Engineer: The target is a bacterial GIY-YIG nuclease family protein: MSSSTPARTRAEQKRQYREQPRQAGIYLIRNTVSGKLLLGSSMNLHGPLNRHRFMLSIGAHPNRALQDDWRRLGPDAFEFTVAEVVTPQDEEAGPHEDELWLLEQVWIERTSPFGERGYNLHPRIRDA

The starting nanobody, numbered sequentially along the chain, is: EVQLVESGGGLVQAGGSLRLSCVASGIAIEDHLMAWYRQPPGNERDWVATIWEDFTKDADSVKGRFTVSRDNAKNTLYLQMNSLEPEDTATYYCWDLDNDIWGQGTLVTVSS

Structure prediction before any mutation:
């Protein structure tokens, strides 16, 4: 008795490889000494945390305050976590940007990652 | 299935120039953070240069002398090395951060 599956085509192999679930969600980088947070969101959580960690490690992170604290405290002082993953309403369609945006607003309100609490920059300053 | 293959290394005189190539397969390099590292003889691997989207940055030790770039149509990452010095002698590696995949390296020897 033999069971054989026809060899997959190149297109089928690409689809199988690329069909890993996308995870959209909210991530946090936490300074465990100060308690300061960087809050971010992404339609694909695999990328930004690794990218943030790498940019910090080479001294090239665009957030100057975070980069300065990283240099002063070292990498072991920081926690990189996925705070929440968006559960898509339609599994085949995947997560929607609107769902992510709403979740991000909830987390921004919950954590207030600005000023002394964090590294996020306000979109604009409302003084005077 | 992701592969990175470096080439272009060799022996060059101090003050000379060399261009390294890293041909990628299994990924589209424009979608990934790509970097060059080098390992001098008897030492650890050191970061050299990074490209992601339109952002590039070089290590201080090579600032102003090395330029990282890519050709998306050829799926190839480049390192242009100018004003080479003997301390640039190393095996140079291409790195795909997103997959944590390295090439096998290409040796650059700079003679005085």
């Amino acid at each position: 008795m033999s069971s054989s599956t026809p060899a997959r085509t190149r297109a089928e192999q690409k689809r199988q490889y690329r069909e890993q679930p996308r995870q959209a969600g909210i991530y946090l980088i936490r300074n465990t000494v100060s308690g300061k947070l960087l809050l971010g969101s992404s339609m694909n959580l695999h990328g930004p945390l690794n990218r943030h960690r790498f940019m910090l490690s080479i001294g090239a992170h665009p957030n100057r305050a975070l980069q300065d604290d990283w240099r002063r405290l070292g990498p072991d002082a920081f926690e990189f976590t996925v705070a929440e993953v968006v559960t898509p309403q339609d599994e085949e369609a995947g997560p929607h940007e609107d769902e992510l945006w709403l979740l991000e607003q909830v987390w921004i309100e919950r954590t207030s990652p600005f000023g002394e609490r964090g590294y996020n920059l306000h979109p604009r300053i409302r003084d005077a | 299935e992701v592969q990175l293959v470096e080439s272009g290394g060799g022996l060059v005189q101090a003050g000379g120039s060399l261009r390294l190539s890293c041909v990628a397969s299994g990924i589209a390099i424009e979608d990934h953070l790509m970097a060059w590292y080098r390992q001098p003889p008897g030492n650890e691997r050191d970061w050299v240069a990074t490209i992601w989207e339109d952002f590039t940055k070089d290590a201080d030790s090579v600032k102003g002398r090395f330029t990282v770039s890519r050709d998306n149509a050829k799926n190839t990452l480049y390192l242009q090395m100018n004003s080479l010095e003997p301390e640039d002698t190393a095996t140079y590696y291409c790195w795909d951060l997103d997959n944590d995949i390295w090439g096998q390296g290409t040796l650059v020897t700079v003679s005085s």

Analyst: Every structure and outcome here is computed, with no experimental confirmation.

Engineer: Is predicted binding preserved, improved or reduced following D98F?

Analyst: Reduced. Asp98, in the binder's CDR3, forms a salt bridge with the target's Arg51. Phenylalanine cannot pair with that charge, and the mutant has no reliable pose.

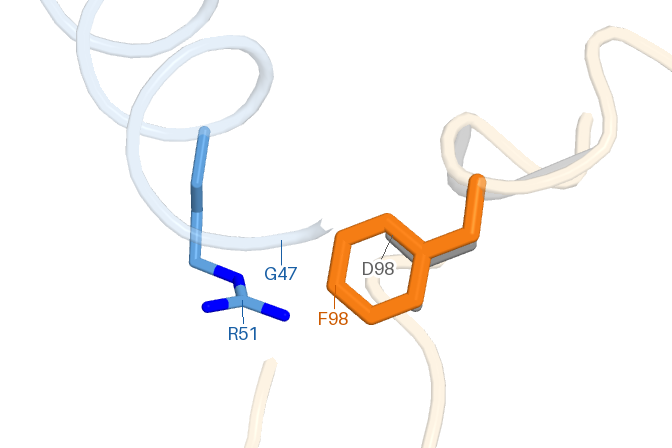
D98F on the earlier pose near target Gly47 and Arg51, with the old side chain gray, the new one orange and target residues blue. These views use one predicted model apiece and draw its polar contacts as dashes; the text counts only contacts that most of the models share.

Engineer: Is L33Q/W52Q something I'd regret ordering?

Analyst: Probably; predicted binding gets much worse. Leu33 in CDR1 rests against target Arg51, Phe54 and Met55, and Trp52 in CDR2 against Arg51. With glutamines, the model cannot place the binder confidently, perhaps because that patch needs nonpolar cover.

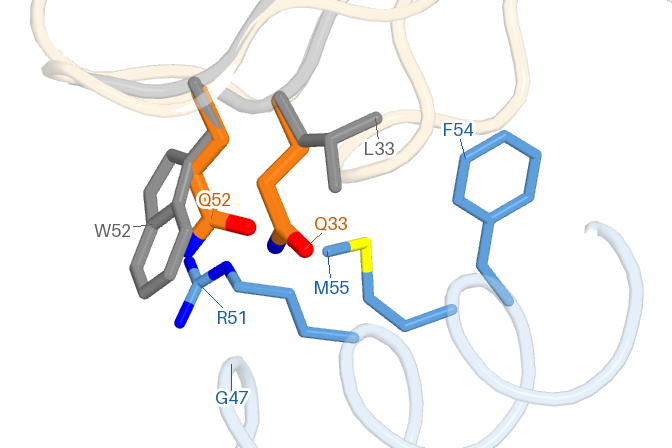
L33Q/W52Q on the earlier pose, near target Arg51, Phe54 and Met55.

Engineer: Would L33V/W52E bind any differently from the running best?

Analyst: Yes, far more weakly in the prediction, again without a dependable pose. Valine is nonpolar but shorter, and glutamate, though opposite in charge to target Arg51, lacks tryptophan's broad face. Neither double mutant shows which loss matters more.

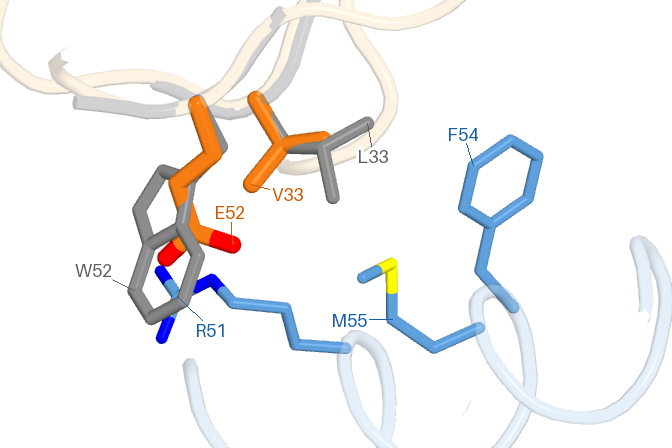
L33V/W52E on the earlier pose, beside target Arg51, Phe54 and Met55.

Engineer: What happens to binding following L97V?

Analyst: It is predicted to improve, so this becomes the running best. Valine keeps this CDR3 position against target Asn50 and Phe54 and adds a backbone hydrogen bond to Asn50. The binder shifts, bringing its Val2, Gln3 and Ala35 to the target's Tyr17, Arg10 and Phe54, respectively. The smaller side chain may allow closer seating.

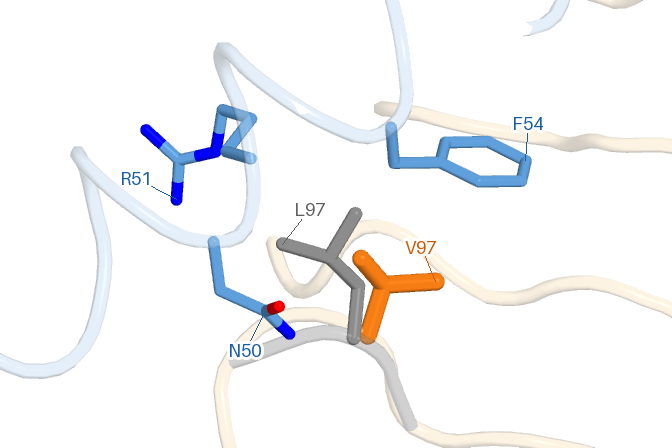
L97V in the new pose, with target Asn50, Arg51 and Phe54.

Engineer: Would I regret adding A28F?

Analyst: No, it improves predicted binding and joins Val97 in the running best. Ala28 in CDR1 has no steady contact, whereas phenylalanine lies along a target helix at Arg10, Gln13, Lys14 and Tyr17, whose long side chains and ring offer plenty of surface. As the pose shifts, binder Asp98 gains contacts with target Gly47, Asn50 and Arg51, while binder Asp100, Ile101 and Trp102 lose contacts.

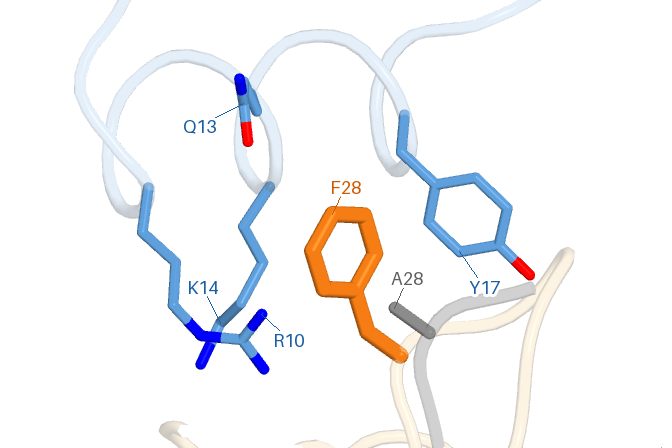
A28F in the new pose, with target Arg10, Gln13, Lys14 and Tyr17.

Engineer: Would V97Y change how it binds?

Analyst: Yes, it is expected to bind far more weakly. Tyrosine keeps valine's target partners, adds Arg51 and hydrogen-bonds to Asn50's backbone. But the binder moves, and despite new contacts elsewhere, its Tyr37, Trp47 and Thr50 all leave target Phe54. The ring seems too bulky here.

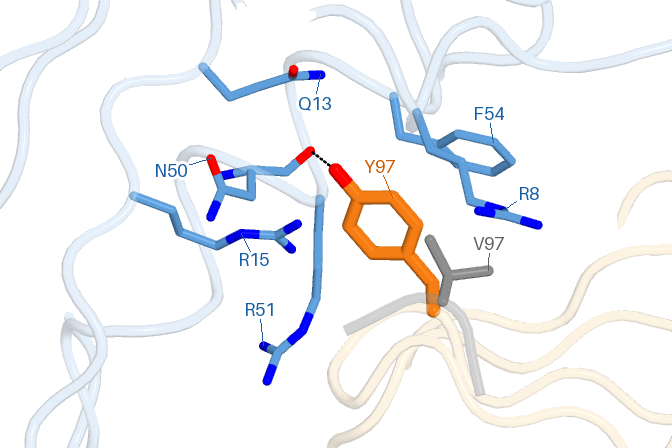
V97Y in the new pose, with target residues including Asn50, Arg51 and Phe54.

Engineer: Is binding preserved, improved or reduced with H32N/N99D?

Analyst: Reduced, by prediction. His32 in CDR1 hydrogen-bonds to target Tyr17, and Asn99 in CDR3 to target His46. Both bonds disappear: Asn32 has no stable partner and Asp99 only grazes the target. Binder Phe55 also leaves target Ala60. The two substitutions' effects cannot be separated.

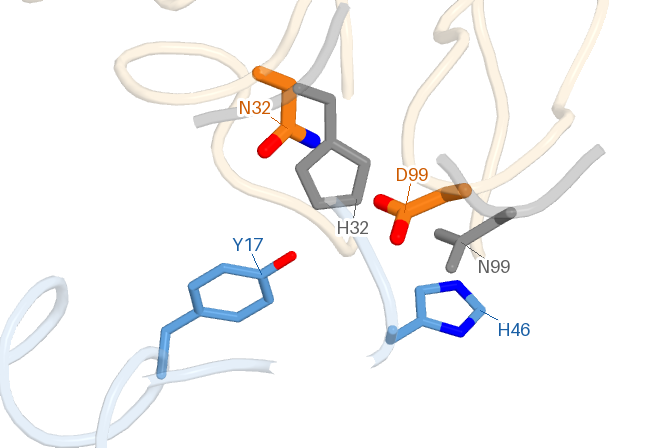
H32N/N99D, with target Tyr17 and His46.

Engineer: Is F28M an order I'd regret?

Analyst: Probably; modelled binding gets worse. Methionine holds none of phenylalanine's helix contacts. The pose shifts, and binder Asp98 loses contacts while Asn99 and Ile101 reach target Tyr17. Being hydrophobic is apparently insufficient; a rigid, flat ring may matter.

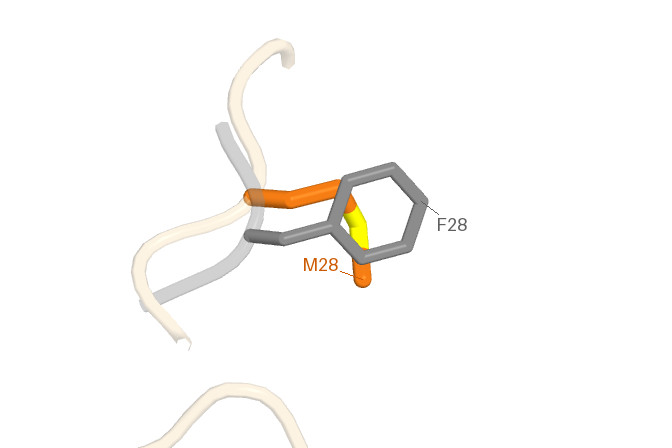
F28M in the new pose, with no target residue near enough to draw.

Engineer: Would D98Y bind any differently?

Analyst: Yes, more weakly in the model. Tyrosine keeps the contact with target Gly47 and the backbone bond to Asn50, but loses Arg51, salt bridge included. Together with D98F, this suggests the negative charge matters.

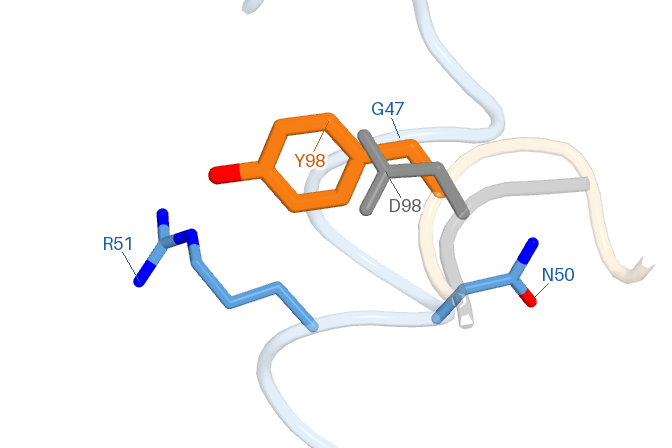
D98Y, with target Gly47, Asn50 and Arg51.

Engineer: How does binding fare following V97T?

Analyst: Predicted binding is reduced. Threonine still touches target Asn50 and Phe54 and makes a backbone bond to Asn50, but neighboring Asp98 loses its own. Swapping a methyl for a hydroxyl beside Phe54 may be unfavorable. Given leucine and tyrosine too, small and nonpolar seems to fit best.

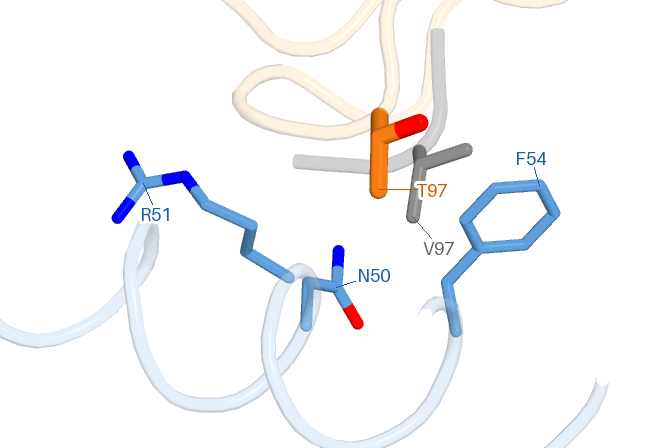
V97T, with target Asn50, Arg51 and Phe54.

Engineer: Would I regret ordering I27Y?

Analyst: Probably; computed binding drops. Ile27 in CDR1 just brushes target Tyr17, and tyrosine finds no lasting contact. Binder Asp98 also loses contacts with target Gly47, Asn50 and Arg51, a distant effect that the local contacts don't explain.

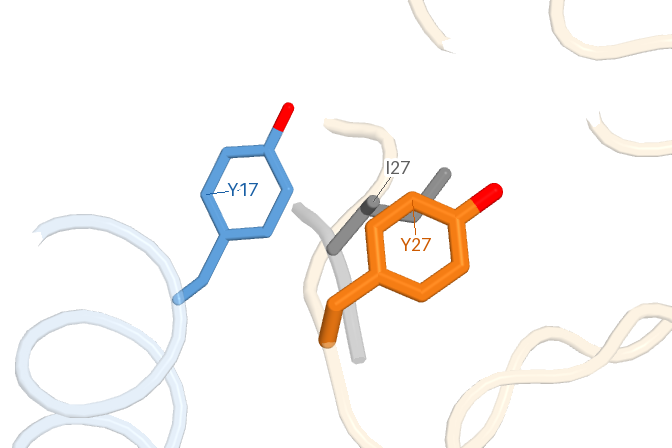
I27Y in the new pose, with target Tyr17.

Engineer: Would I27W/F28Y differ from the running best?

Analyst: Yes, it is predicted to bind more weakly. Trp27, like isoleucine, scarcely reaches target Tyr17, and Tyr28 loses phenylalanine's hold on the helix. The binder shifts, gaining contacts elsewhere but loosening at Asp98. Either the larger residue at 27 or the added hydroxyl at 28 could be responsible.

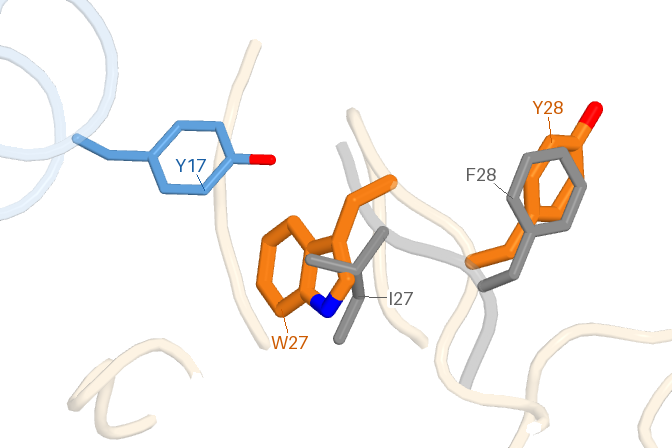
I27W/F28Y in the new pose, with target Tyr17.

Engineer: Does T50S preserve, improve or reduce binding?

Analyst: It reduces predicted binding. Serine at this CDR2 position still touches target Phe54, but binder Phe55 loses target Met55 and Ala60. Threonine's branched shape may help position the loop.

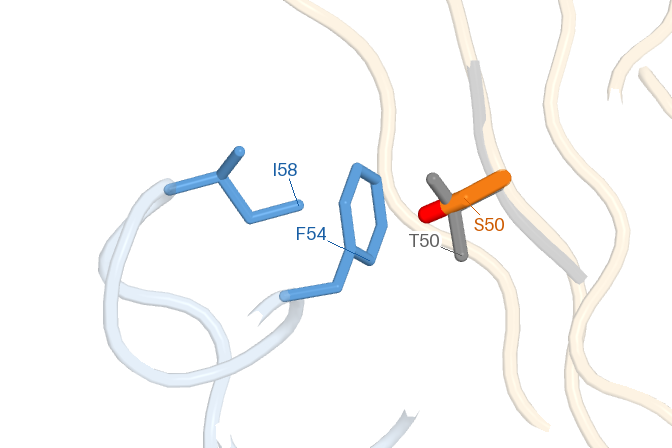
T50S in the new pose, with target Phe54 and Ile58.

Engineer: Is E30I something I'd regret?

Analyst: Probably; binding is expected to worsen. Glu30 in CDR1 forms salt bridges with target Arg10 and Lys14, while isoleucine has no steady partner and the pose moves. That basic patch appears to suit an acid here.

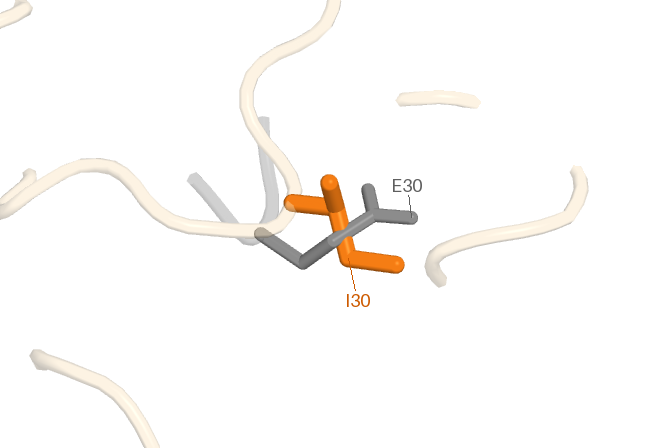
E30I in the new pose, with no target residue near enough to draw.

Engineer: Would T50Q bind any differently?

Analyst: Yes, far more weakly, by prediction. Glutamine keeps target Phe54 and reaches Ile58, but the pose shifts and binder Phe55 again loses target Met55 and Ala60. With both smaller and longer replacements doing this, threonine's particular fit seems important.

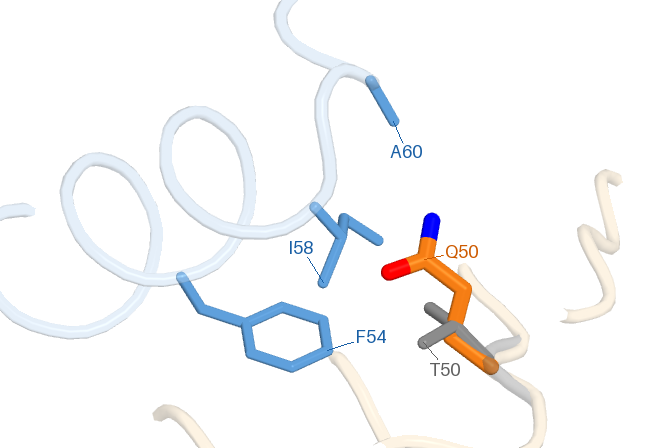
T50Q in the new pose, with target Phe54, Ile58 and Ala60.

Engineer: Is binding preserved, improved or reduced following D31Y/D100E?

Analyst: Improved in the prediction, so both substitutions are kept. In CDR1, Asp31's salt bridge with target Arg18 gives way to Tyr31 lying against Tyr17 and Arg18 and hydrogen-bonding to the latter. In CDR3, Asp100 has no steady contact, while the longer Glu100 reaches target Asn50. Binder Trp95 loses target Phe54. The added contact surface may outweigh the losses, but neither substitution can be credited alone.

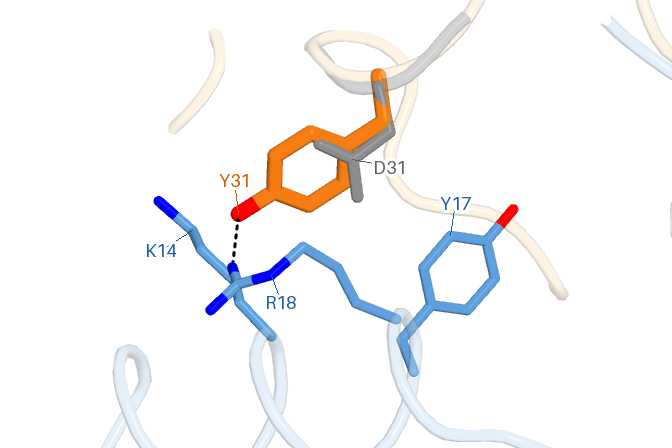
D31Y from the D31Y/D100E mutant, with target Lys14, Tyr17 and Arg18.

Engineer: Which design is best overall?

Analyst: The one carrying A28F/D31Y/L97V/D100E. Its predicted binding is far better than the starting design's, with moderate confidence in the interface. Its sequence is: EVQLVESGGGLVQAGGSLRLSCVASGIFIEYHLMAWYRQPPGNERDWVATIWEDFTKDADSVKGRFTVSRDNAKNTLYLQMNSLEPEDTATYYCWDVDNEIWGQGTLVTVSS

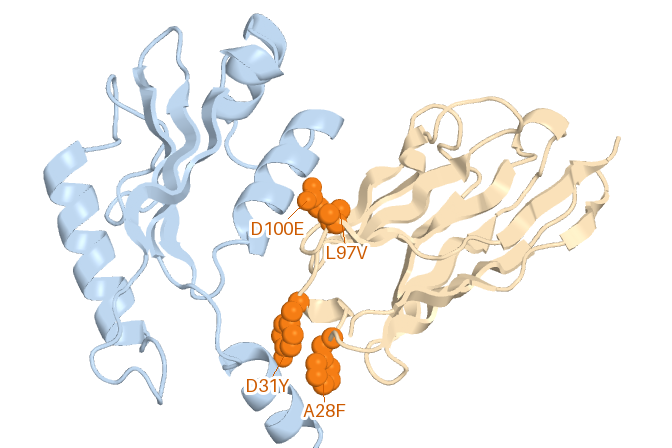
The final complex, with the target pale blue, the binder pale orange and the substituted side chains as orange spheres.

Engineer: What does this target want from a binder?

Analyst: The predictions favor covering two helical patches. Around target Arg51, Phe54, Met55 and Ile58, they favor largely nonpolar and aromatic cover from binder Leu33, Ala35, Tyr37, Trp47, Trp52 and Phe55, with threonine at 50, a small nonpolar valine at 97 and aspartate at 98 to pair with Arg51. Along the target helix from Arg10 to Arg18, they favor phenylalanine at binder position 28, an acid at 30 and the hydrogen bond from His32, although His32 is only changed together with Asn99. Tyr31 and Glu100 are likewise supported only as a pair.

They disfavor removing the charge at binder position 30 or 98, replacing Leu33 and Trp52 together, putting an aromatic ring at 27 or 97, and swapping Thr50 for serine or glutamine. Extra contact at one residue tends not to pay when the binder slips off target Phe54 or Met55.